# Designing a minibinder for a Staphylococcus ACT domain-containing protein

The target is an ACT domain-containing protein from Staphylococcus.

Target sequence: MFLDKTETFVLNLDGLHKRGVRKRLTKLCRQIQFCDPFQFNIMKDNQQYALEINIPKRQLPYVISFLSFHNYVIYQIVTASEGIELLDSNHIMHSSKRFELNVDGMHDAFVKDKIIDIMTMLDNTEHITYTFTKHRIDVCCTPEVFSKLIYQLATHHVDVLSATYCPRVAVKRIS

Starting binder: MARLTEREEERLRAKLEAGIAGMSAGIRRAAREQLDELFAGDERKGMSLEQGDFMVDLYIRMARDSSERRRARRRQ

Predicted complex (target, then binder):
Amino acid sequence: MFLDKTETFVLNLDGLHKRGVRKRLTKLCRQIQFCDPFQFNIMKDNQQYALEINIPKRQLPYVISFLSFHNYVIYQIVTASEGIELLDSNHIMHSSKRFELNVDGMHDAFVKDKIIDIMTMLDNTEHITYTFTKHRIDVCCTPEVFSKLIYQLATHHVDVLSATYCPRVAVKRIS
Amino acid sequence: MARLTEREEERLRAKLEAGIAGMSAGIRRAAREQLDELFAGDERKGMSLEQGDFMVDLYIRMARDSSERRRARRRQ
Repeated sequence: MFLDKTETFVLNLDGLHKRGVRKRLTKLCRQIQFCDPFQFNIMKDNQQYALEINIPKRQLPYVISFLSFHNYVIYQIVTASEGIELLDSNHIMHSSKRFELNVDGMHDAFVKDKIIDIMTMLDNTEHITYTFTKHRIDVCCTPEVFSKLIYQLATHHVDVLSATYCPRVAVKRIS
Repeated sequence: MARLTEREEERLRAKLEAGIAGMSAGIRRAAREQLDELFAGDERKGMSLEQGDFMVDLYIRMARDSSERRRARRRQ
């Protein structure tokens, strides 16, 4: 029983409000010849476009790396069943936001060192702060810097499993 | 913005061929087509040898995954 089970992921990419960008993305996705099964759709929800893909979970990092190399800017990577809200990619704000990254191999010191090296490189020219937790990385930066982080991870053999925006639900008062 | 030399492209193609050796003819063809598309890419996409090497590694990993999945399906 080694049939790959697929899951649906939603990728929030920059520029999909432009028809030309959507057409190019469609053409590129049709050229992906190794992700079998690979099903995709450019969905629209509440005036916002996103790339919806249905693939085995283990293939997700490969798609992320492929899109990143082809210069698609990725703001979020979410599992559709989680219902996580997408940033408005048509009106990207330039203020710092909270994000969460899930990366394969977080227990491995070598993987952590690679992430720290990338964070240090980004911090030389951008404003980025981060905290490792047991299974994820909490990041504070602008959405543009966050997308650069995803790009650097994806192009340096660090497999990204999810990348989510964390809107402030409420400022918790300590009792 | 560096562009790959003909010698560098030959090196990357040799790397791909070594990595996909033993896979089915269909998978090898698909991998070669993907590399052909990479080399024929938009002229605004400069590529260093390091970037090309990463992409060939990616294509080999994707081809291996597809090969394993196809073999698993045939056993069912």

Every structure and binding outcome here is a computer prediction, and none comes from a laboratory measurement.

## 1. Met55Phe, Leu58Tyr and Arg73Ala

Problem: On binder helix 3, Met55 rests against the target's Phe66 and Phe69, Leu58 against its Tyr62, Ser65 and Phe66, and Arg73 forms a salt bridge with its Asp36. What do Met55Phe, Leu58Tyr and Arg73Ala do together?

Solution: The design ranks far lower, and the starting sequence remains the incumbent. The model cannot place the new binder reliably. Rigid rings may crowd the target's aromatic patch, and alanine cannot keep the salt bridge, but these effects cannot be separated.

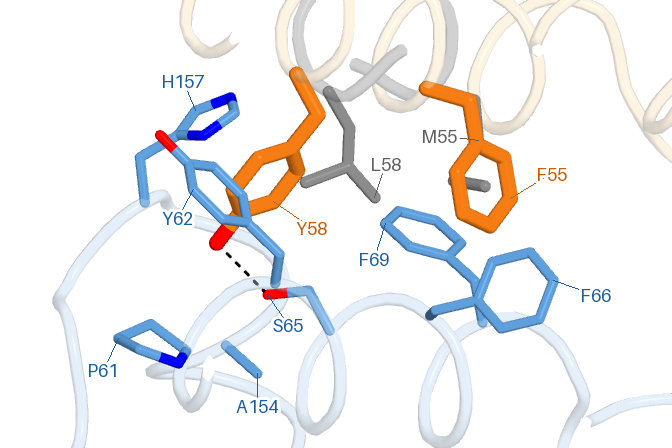
Leu58Tyr and Met55Phe near the target's Tyr62, Phe66 and Phe69, with old side chains gray, new ones orange and target residues blue. In every panel, a dashed line is a polar contact in that particular model; a bond that most other predictions lack is treated as absent in the text.

## 2. Ala30Lys, Leu38Glu and Ala63Pro

Problem: The binder's Ala30 grazes the target's Gln33 and Phe34, while Leu38 meets target Phe69 and Ala63 meets target Phe34. How does a design with Ala30Lys, Leu38Glu and Ala63Pro fare?

Solution: Predicted binding is much weaker, so the incumbent stays. No dependable docking emerges. Glutamate brings charge to a hydrophobic contact and proline tends to break helices, so either could contribute.

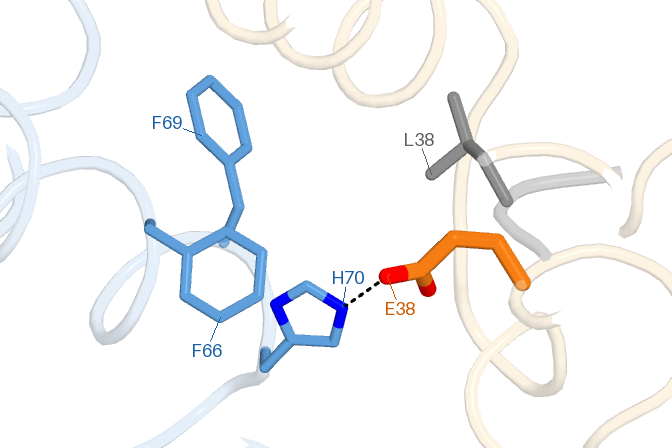
Leu38Glu beside the target's Phe66, Phe69 and His70.

## 3. Met55Leu, Leu58Val and Arg70His

Problem: The binder's Met55 and Leu58 cover target Phe66 and its neighbors, while binder Arg70 only brushes target Asp36. What follows from Met55Leu, Leu58Val and Arg70His?

Solution: By the model, this design is far less likely to bind, and it is dropped. Its position on the target is again uncertain. Leucine and valine preserve hydrophobicity, but their shorter reach may spoil the fit.

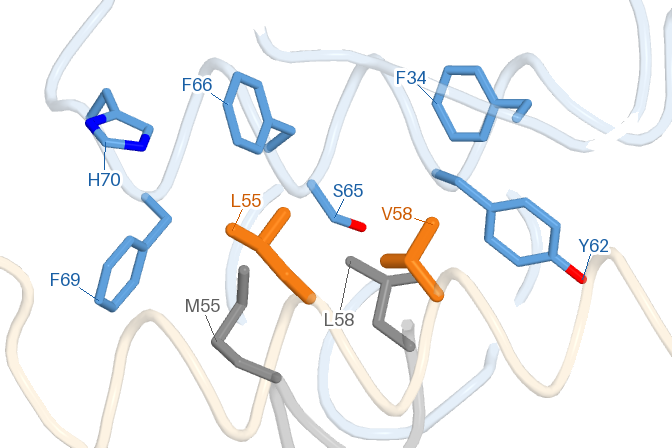
Leu58Val and Met55Leu facing the target's Tyr62, Ser65, Phe66 and Phe69.

## 4. Glu33Lys

Problem: Glu33, on binder helix 2, has only slight contact with the target's Gln33. What happens when Glu33Lys reverses its charge?

Solution: The design ranks higher and becomes the incumbent. Lys33 lies against target Gln33. Elsewhere, binder Glu43 gains a hydrogen bond to target His70, binder Glu68 pairs with target Arg58, and binder Arg69 no longer sits close to that like charge. The benefit may come partly from this wider adjustment.

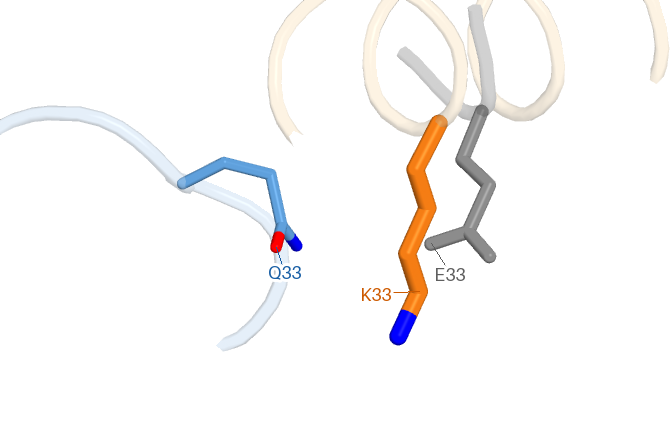
Glu33Lys next to the target's Gln33.

## 5. Gln34Asn, Glu37Phe and Gly41Thr

Problem: In the incumbent, Gln34 hydrogen-bonds to the backbone of target Gln31 and Gln33 and touches target Phe34. Binder Glu37 leans on target Gln31, and Gly41 has no lasting partner. How do Gln34Asn, Glu37Phe and Gly41Thr change the prediction?

Solution: Predicted binding is stronger, and all three substitutions carry forward. Phe37 nestles among the target's Leu28, Gln31, Phe66 and His70, Thr41 meets that same histidine, and Asn34 keeps the backbone bond to target Gln33. Newly buried hydrophobic surface plausibly outweighs the loss of helix 2 contacts with target Phe34 and of binder Glu43's hydrogen bond, though no substitution can be credited alone.

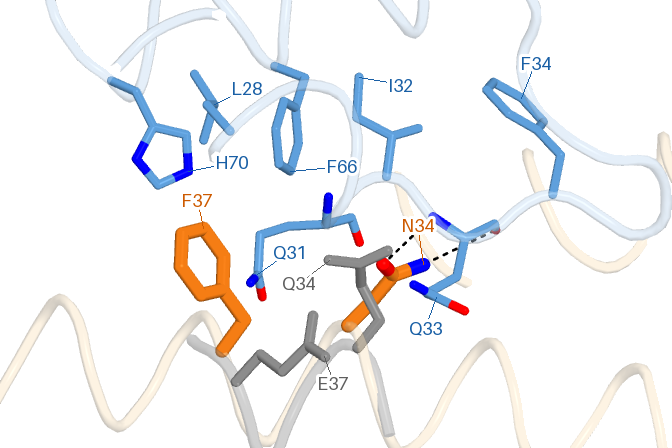
Gln34Asn and Glu37Phe with the target's Leu28, Gln31, Gln33, Phe66 and His70.

## 6. Met55Leu and Ser66Ala

Problem: Binder Met55 spans the target's Phe66 and Phe69, and binder Ser66 sits against target Cys35. What is the effect of Met55Leu with Ser66Ala?

Solution: The pair is predicted to be very harmful, and the incumbent holds. Leu55 retains only target Phe69, while Ala66 has no stable contact. Binder Asp57 also leaves target His157, and binder Arg70 leaves target Cys35. Methionine's reach, serine's hydroxyl or both may help seat helix 3.

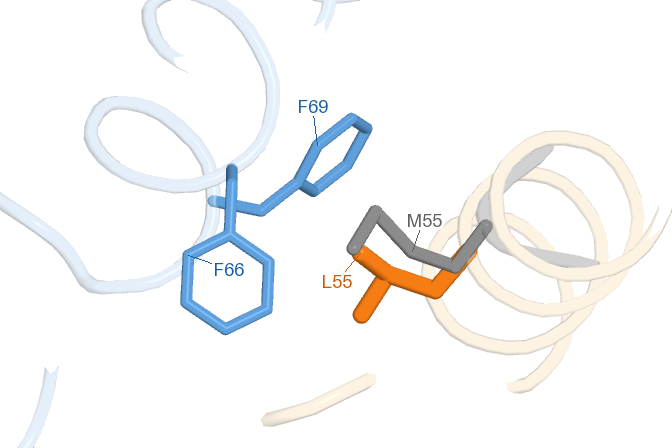
Met55Leu against the target's Phe66 and Phe69.

## 7. Lys45Arg and Arg69Val

Problem: Binder Lys45 skims the target's Phe69 and Asn71, whereas binder Arg69 forms salt bridges with its Asp4 and Asp36. Where do Lys45Arg and Arg69Val leave the design?

Solution: The model finds it more likely to bind, making it the new incumbent. Arg45 hydrogen-bonds to the backbone of target Phe69, while Val69 merely grazes the target's Leu3, Asp4, Cys35 and Arg58. The new bond may anchor the end of helix 2, and the old salt bridges appear dispensable in this combination.

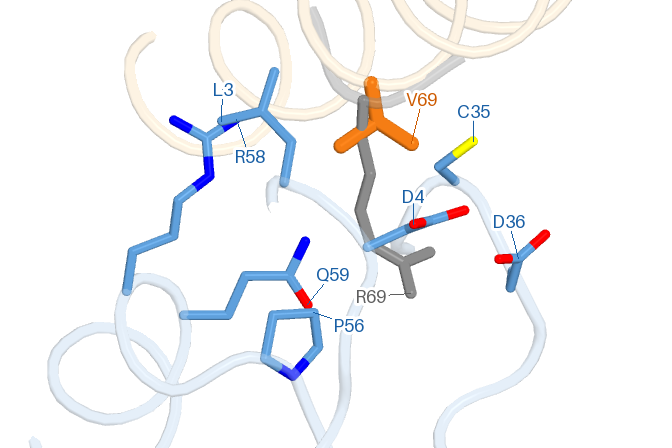
Arg69Val near the target's Leu3, Asp4, Cys35, Asp36 and Arg58.

## 8. Ala30Thr and Leu58Lys

Problem: Binder Ala30 lies just within reach of target Gln33, and binder Leu58 presses on target Tyr62 and Ser65. What comes of Ala30Thr and Leu58Lys?

Solution: This design falls far below the incumbent in rank and is set aside. The model finds no convincing binding arrangement. Burying lysine's charge is a plausible cause, although threonine may contribute. With tyrosine and valine also appearing in much lower-ranked designs, position 58 may need leucine's particular shape.

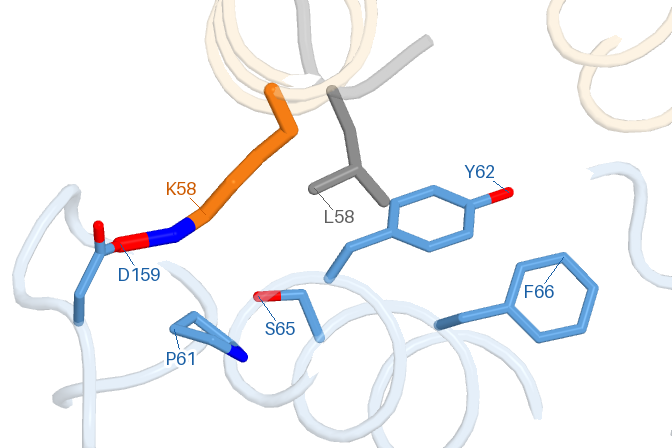
Leu58Lys among the target's Tyr62, Ser65, Phe66 and Asp159.

## 9. Ala14Arg

Problem: Ala14, on binder helix 1, makes no persistent contact with the target. Does Ala14Arg alter the prediction?

Solution: The substitution is predicted to be harmless but brings no clear gain, so it is not kept. Arg14 finds no partner on the target either, probably because it is too far away.

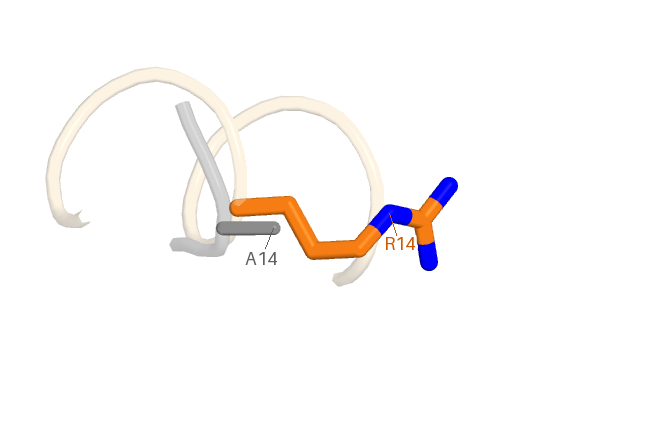
Ala14Arg, with no target residue close enough to draw.

## 10. Arg45Asn and Glu68Ser

Problem: Binder Arg45 bonds to the backbone of target Phe69, and binder Glu68 forms a salt bridge with target Arg58. How does the design respond to Arg45Asn and Glu68Ser?

Solution: Predicted binding weakens sharply, leaving the incumbent in place. Neither new residue holds a target contact, although binder Ile27 now meets target Cys35 and binder Gln51 meets target Phe69. The shorter, uncharged side chains probably release anchors at opposite ends of the interface, with each one's share unknown.

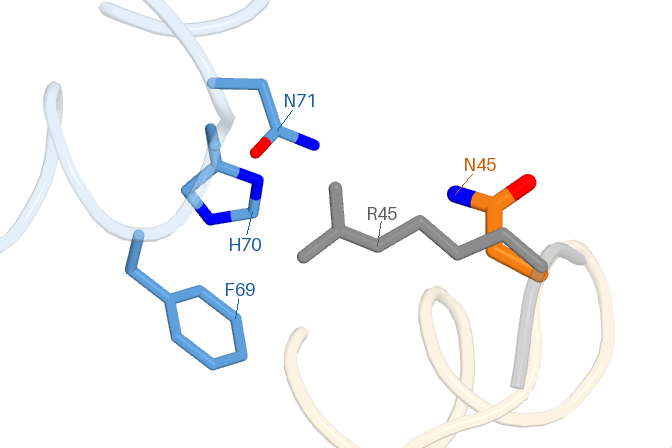
Arg45Asn beside the target's Phe69, His70 and Asn71.

## 11. Phe54Val

Problem: Phe54, on binder helix 3, fits against the target's Ser65, Thr155 and His157. What does Phe54Val do?

Solution: The design ranks far lower and is discarded. Val54 keeps target Thr155 and picks up Phe69, but loses Ser65 and His157. Helix 3 gains other contacts, while on helix 2, Phe37, Leu38 and Thr41 lose target Phe66, Phe69 and His70, respectively. This suggests that the large ring helps set the position of the whole binder.

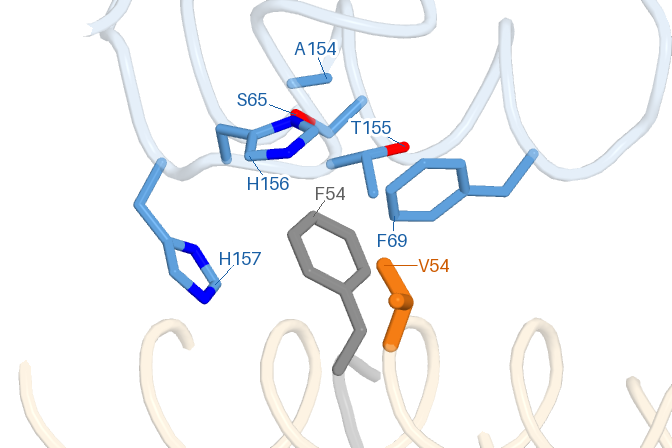
Phe54Val with the target's Ser65, Phe69, Thr155 and His157.

## 12. Arg61Met

Problem: Binder Arg61 lies along target Tyr62 and forms a salt bridge with target Asp159. What results from Arg61Met?

Solution: This single substitution makes binding much less likely in the model, so the incumbent stands. Met61 still touches the tyrosine but cannot pair with the aspartate. That points to the charged tip as an important part of arginine's contribution.

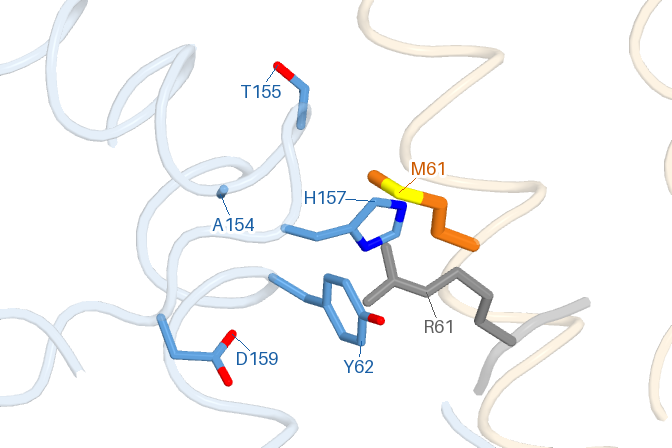
Arg61Met near the target's Tyr62 and Asp159.

## 13. Arg61Ser and Glu68Gly

Problem: The binder's Arg61 pairs with target Asp159 beside Tyr62, and its Glu68 pairs with target Arg58. How do Arg61Ser and Glu68Gly compare?

Solution: Together they are predicted to be strongly harmful, and neither is kept. Ser61 stays against target Tyr62, but both salt bridges disappear. Binder Arg70 also loses target Cys35, and binder Arg73 loses target Asp4 and Asp36, while binder Gln51 gains target Phe69. Losing the charge at position 61 could account for much of the drop, and glycine may also loosen the end of helix 3.

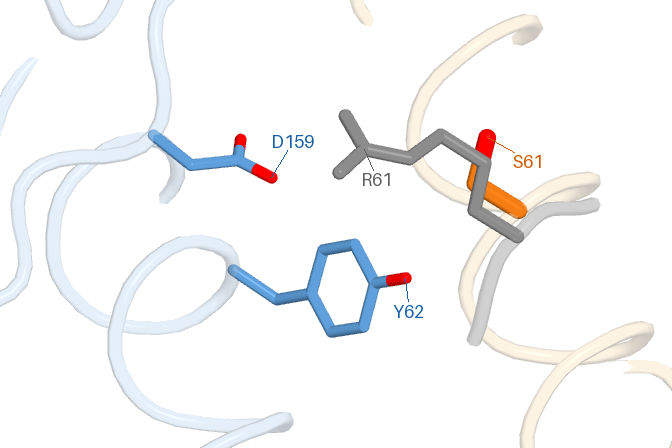
Arg61Ser near the target's Tyr62 and Asp159.

## 14. Arg7Ala

Problem: Arg7, early in binder helix 1, has no regular partner on the target. What changes with Arg7Ala?

Solution: The ranking is essentially unchanged, and the incumbent keeps its place. Ala7 also stays clear of the target, consistent with a position outside the interface.

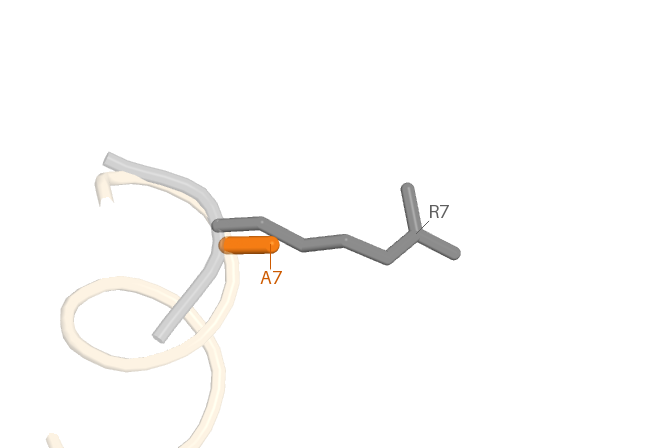
Arg7Ala, with no target residue near enough to show.

## 15. Gln51Glu

Problem: Gln51, on binder helix 3, lightly touches target Phe69. How does Gln51Glu fare?

Solution: Predicted binding is weaker, so glutamine stays. Glu51 makes fuller contact with the phenylalanine, so the contacts alone do not explain the decline. A negative charge may be poorly suited to this nonpolar surface.

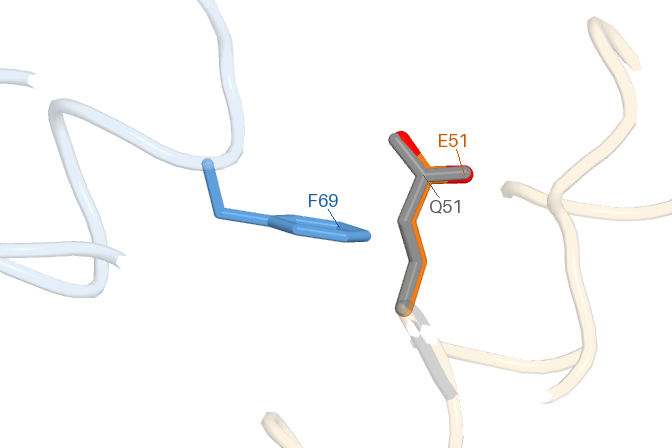
Gln51Glu beside the target's Phe69.

## What this target wants from a binder

The best design is number 7, which ranks far above the start and has a confidently predicted interface. It carries Glu33Lys, Gln34Asn, Glu37Phe, Gly41Thr, Lys45Arg and Arg69Val.

Final binder: MARLTEREEERLRAKLEAGIAGMSAGIRRAARKNLDFLFATDERRGMSLEQGDFMVDLYIRMARDSSEVRRARRRQ

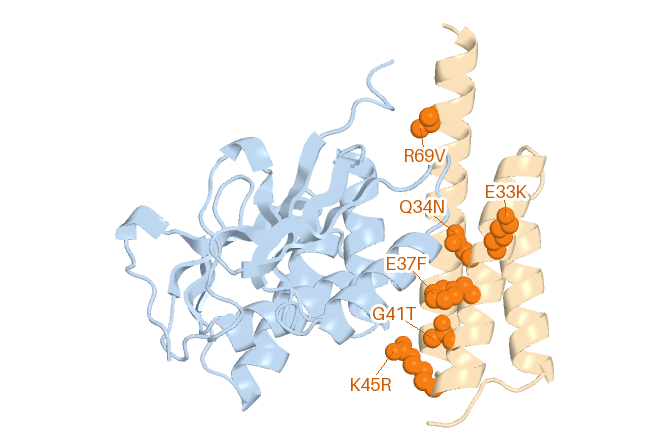
The final complex, with the target pale blue, the binder pale orange and side chains that differ from the start as orange spheres.

The predictions favor a closely fitted hydrophobic center. Binder Leu38, Met47, Met55, Leu58 and Met62 cover the aromatic surface formed by the target's Phe34, Tyr62, Phe66 and Phe69. Large rings flank them, with binder Phe37 near target Leu28 and His70, and binder Phe54 against target Thr155 and His157.

Around that center, the model favors complementary charges: binder Arg61 for target Asp159, binder Asp65 and Glu68 for target Arg58, and binder Arg73 for target Asp4 and Asp36. The binder's Asn34, Arg45 and Ser66 supply hydrogen bonds to the target backbone, while its Lys33 and Thr41 add contacts at the rim. Lys33, Phe54 and Arg61 have the most direct support, since each was tested by a single substitution.

The predictions argue against shrinking binder Phe54, removing the charge of Arg61 or adding a negative charge at position 51. With less certainty, since these changes came in combinations, they also disfavor reshaping Met55 or Leu58, putting charge in the hydrophobic center, shortening Arg45 or Glu68, and placing proline in helix 3.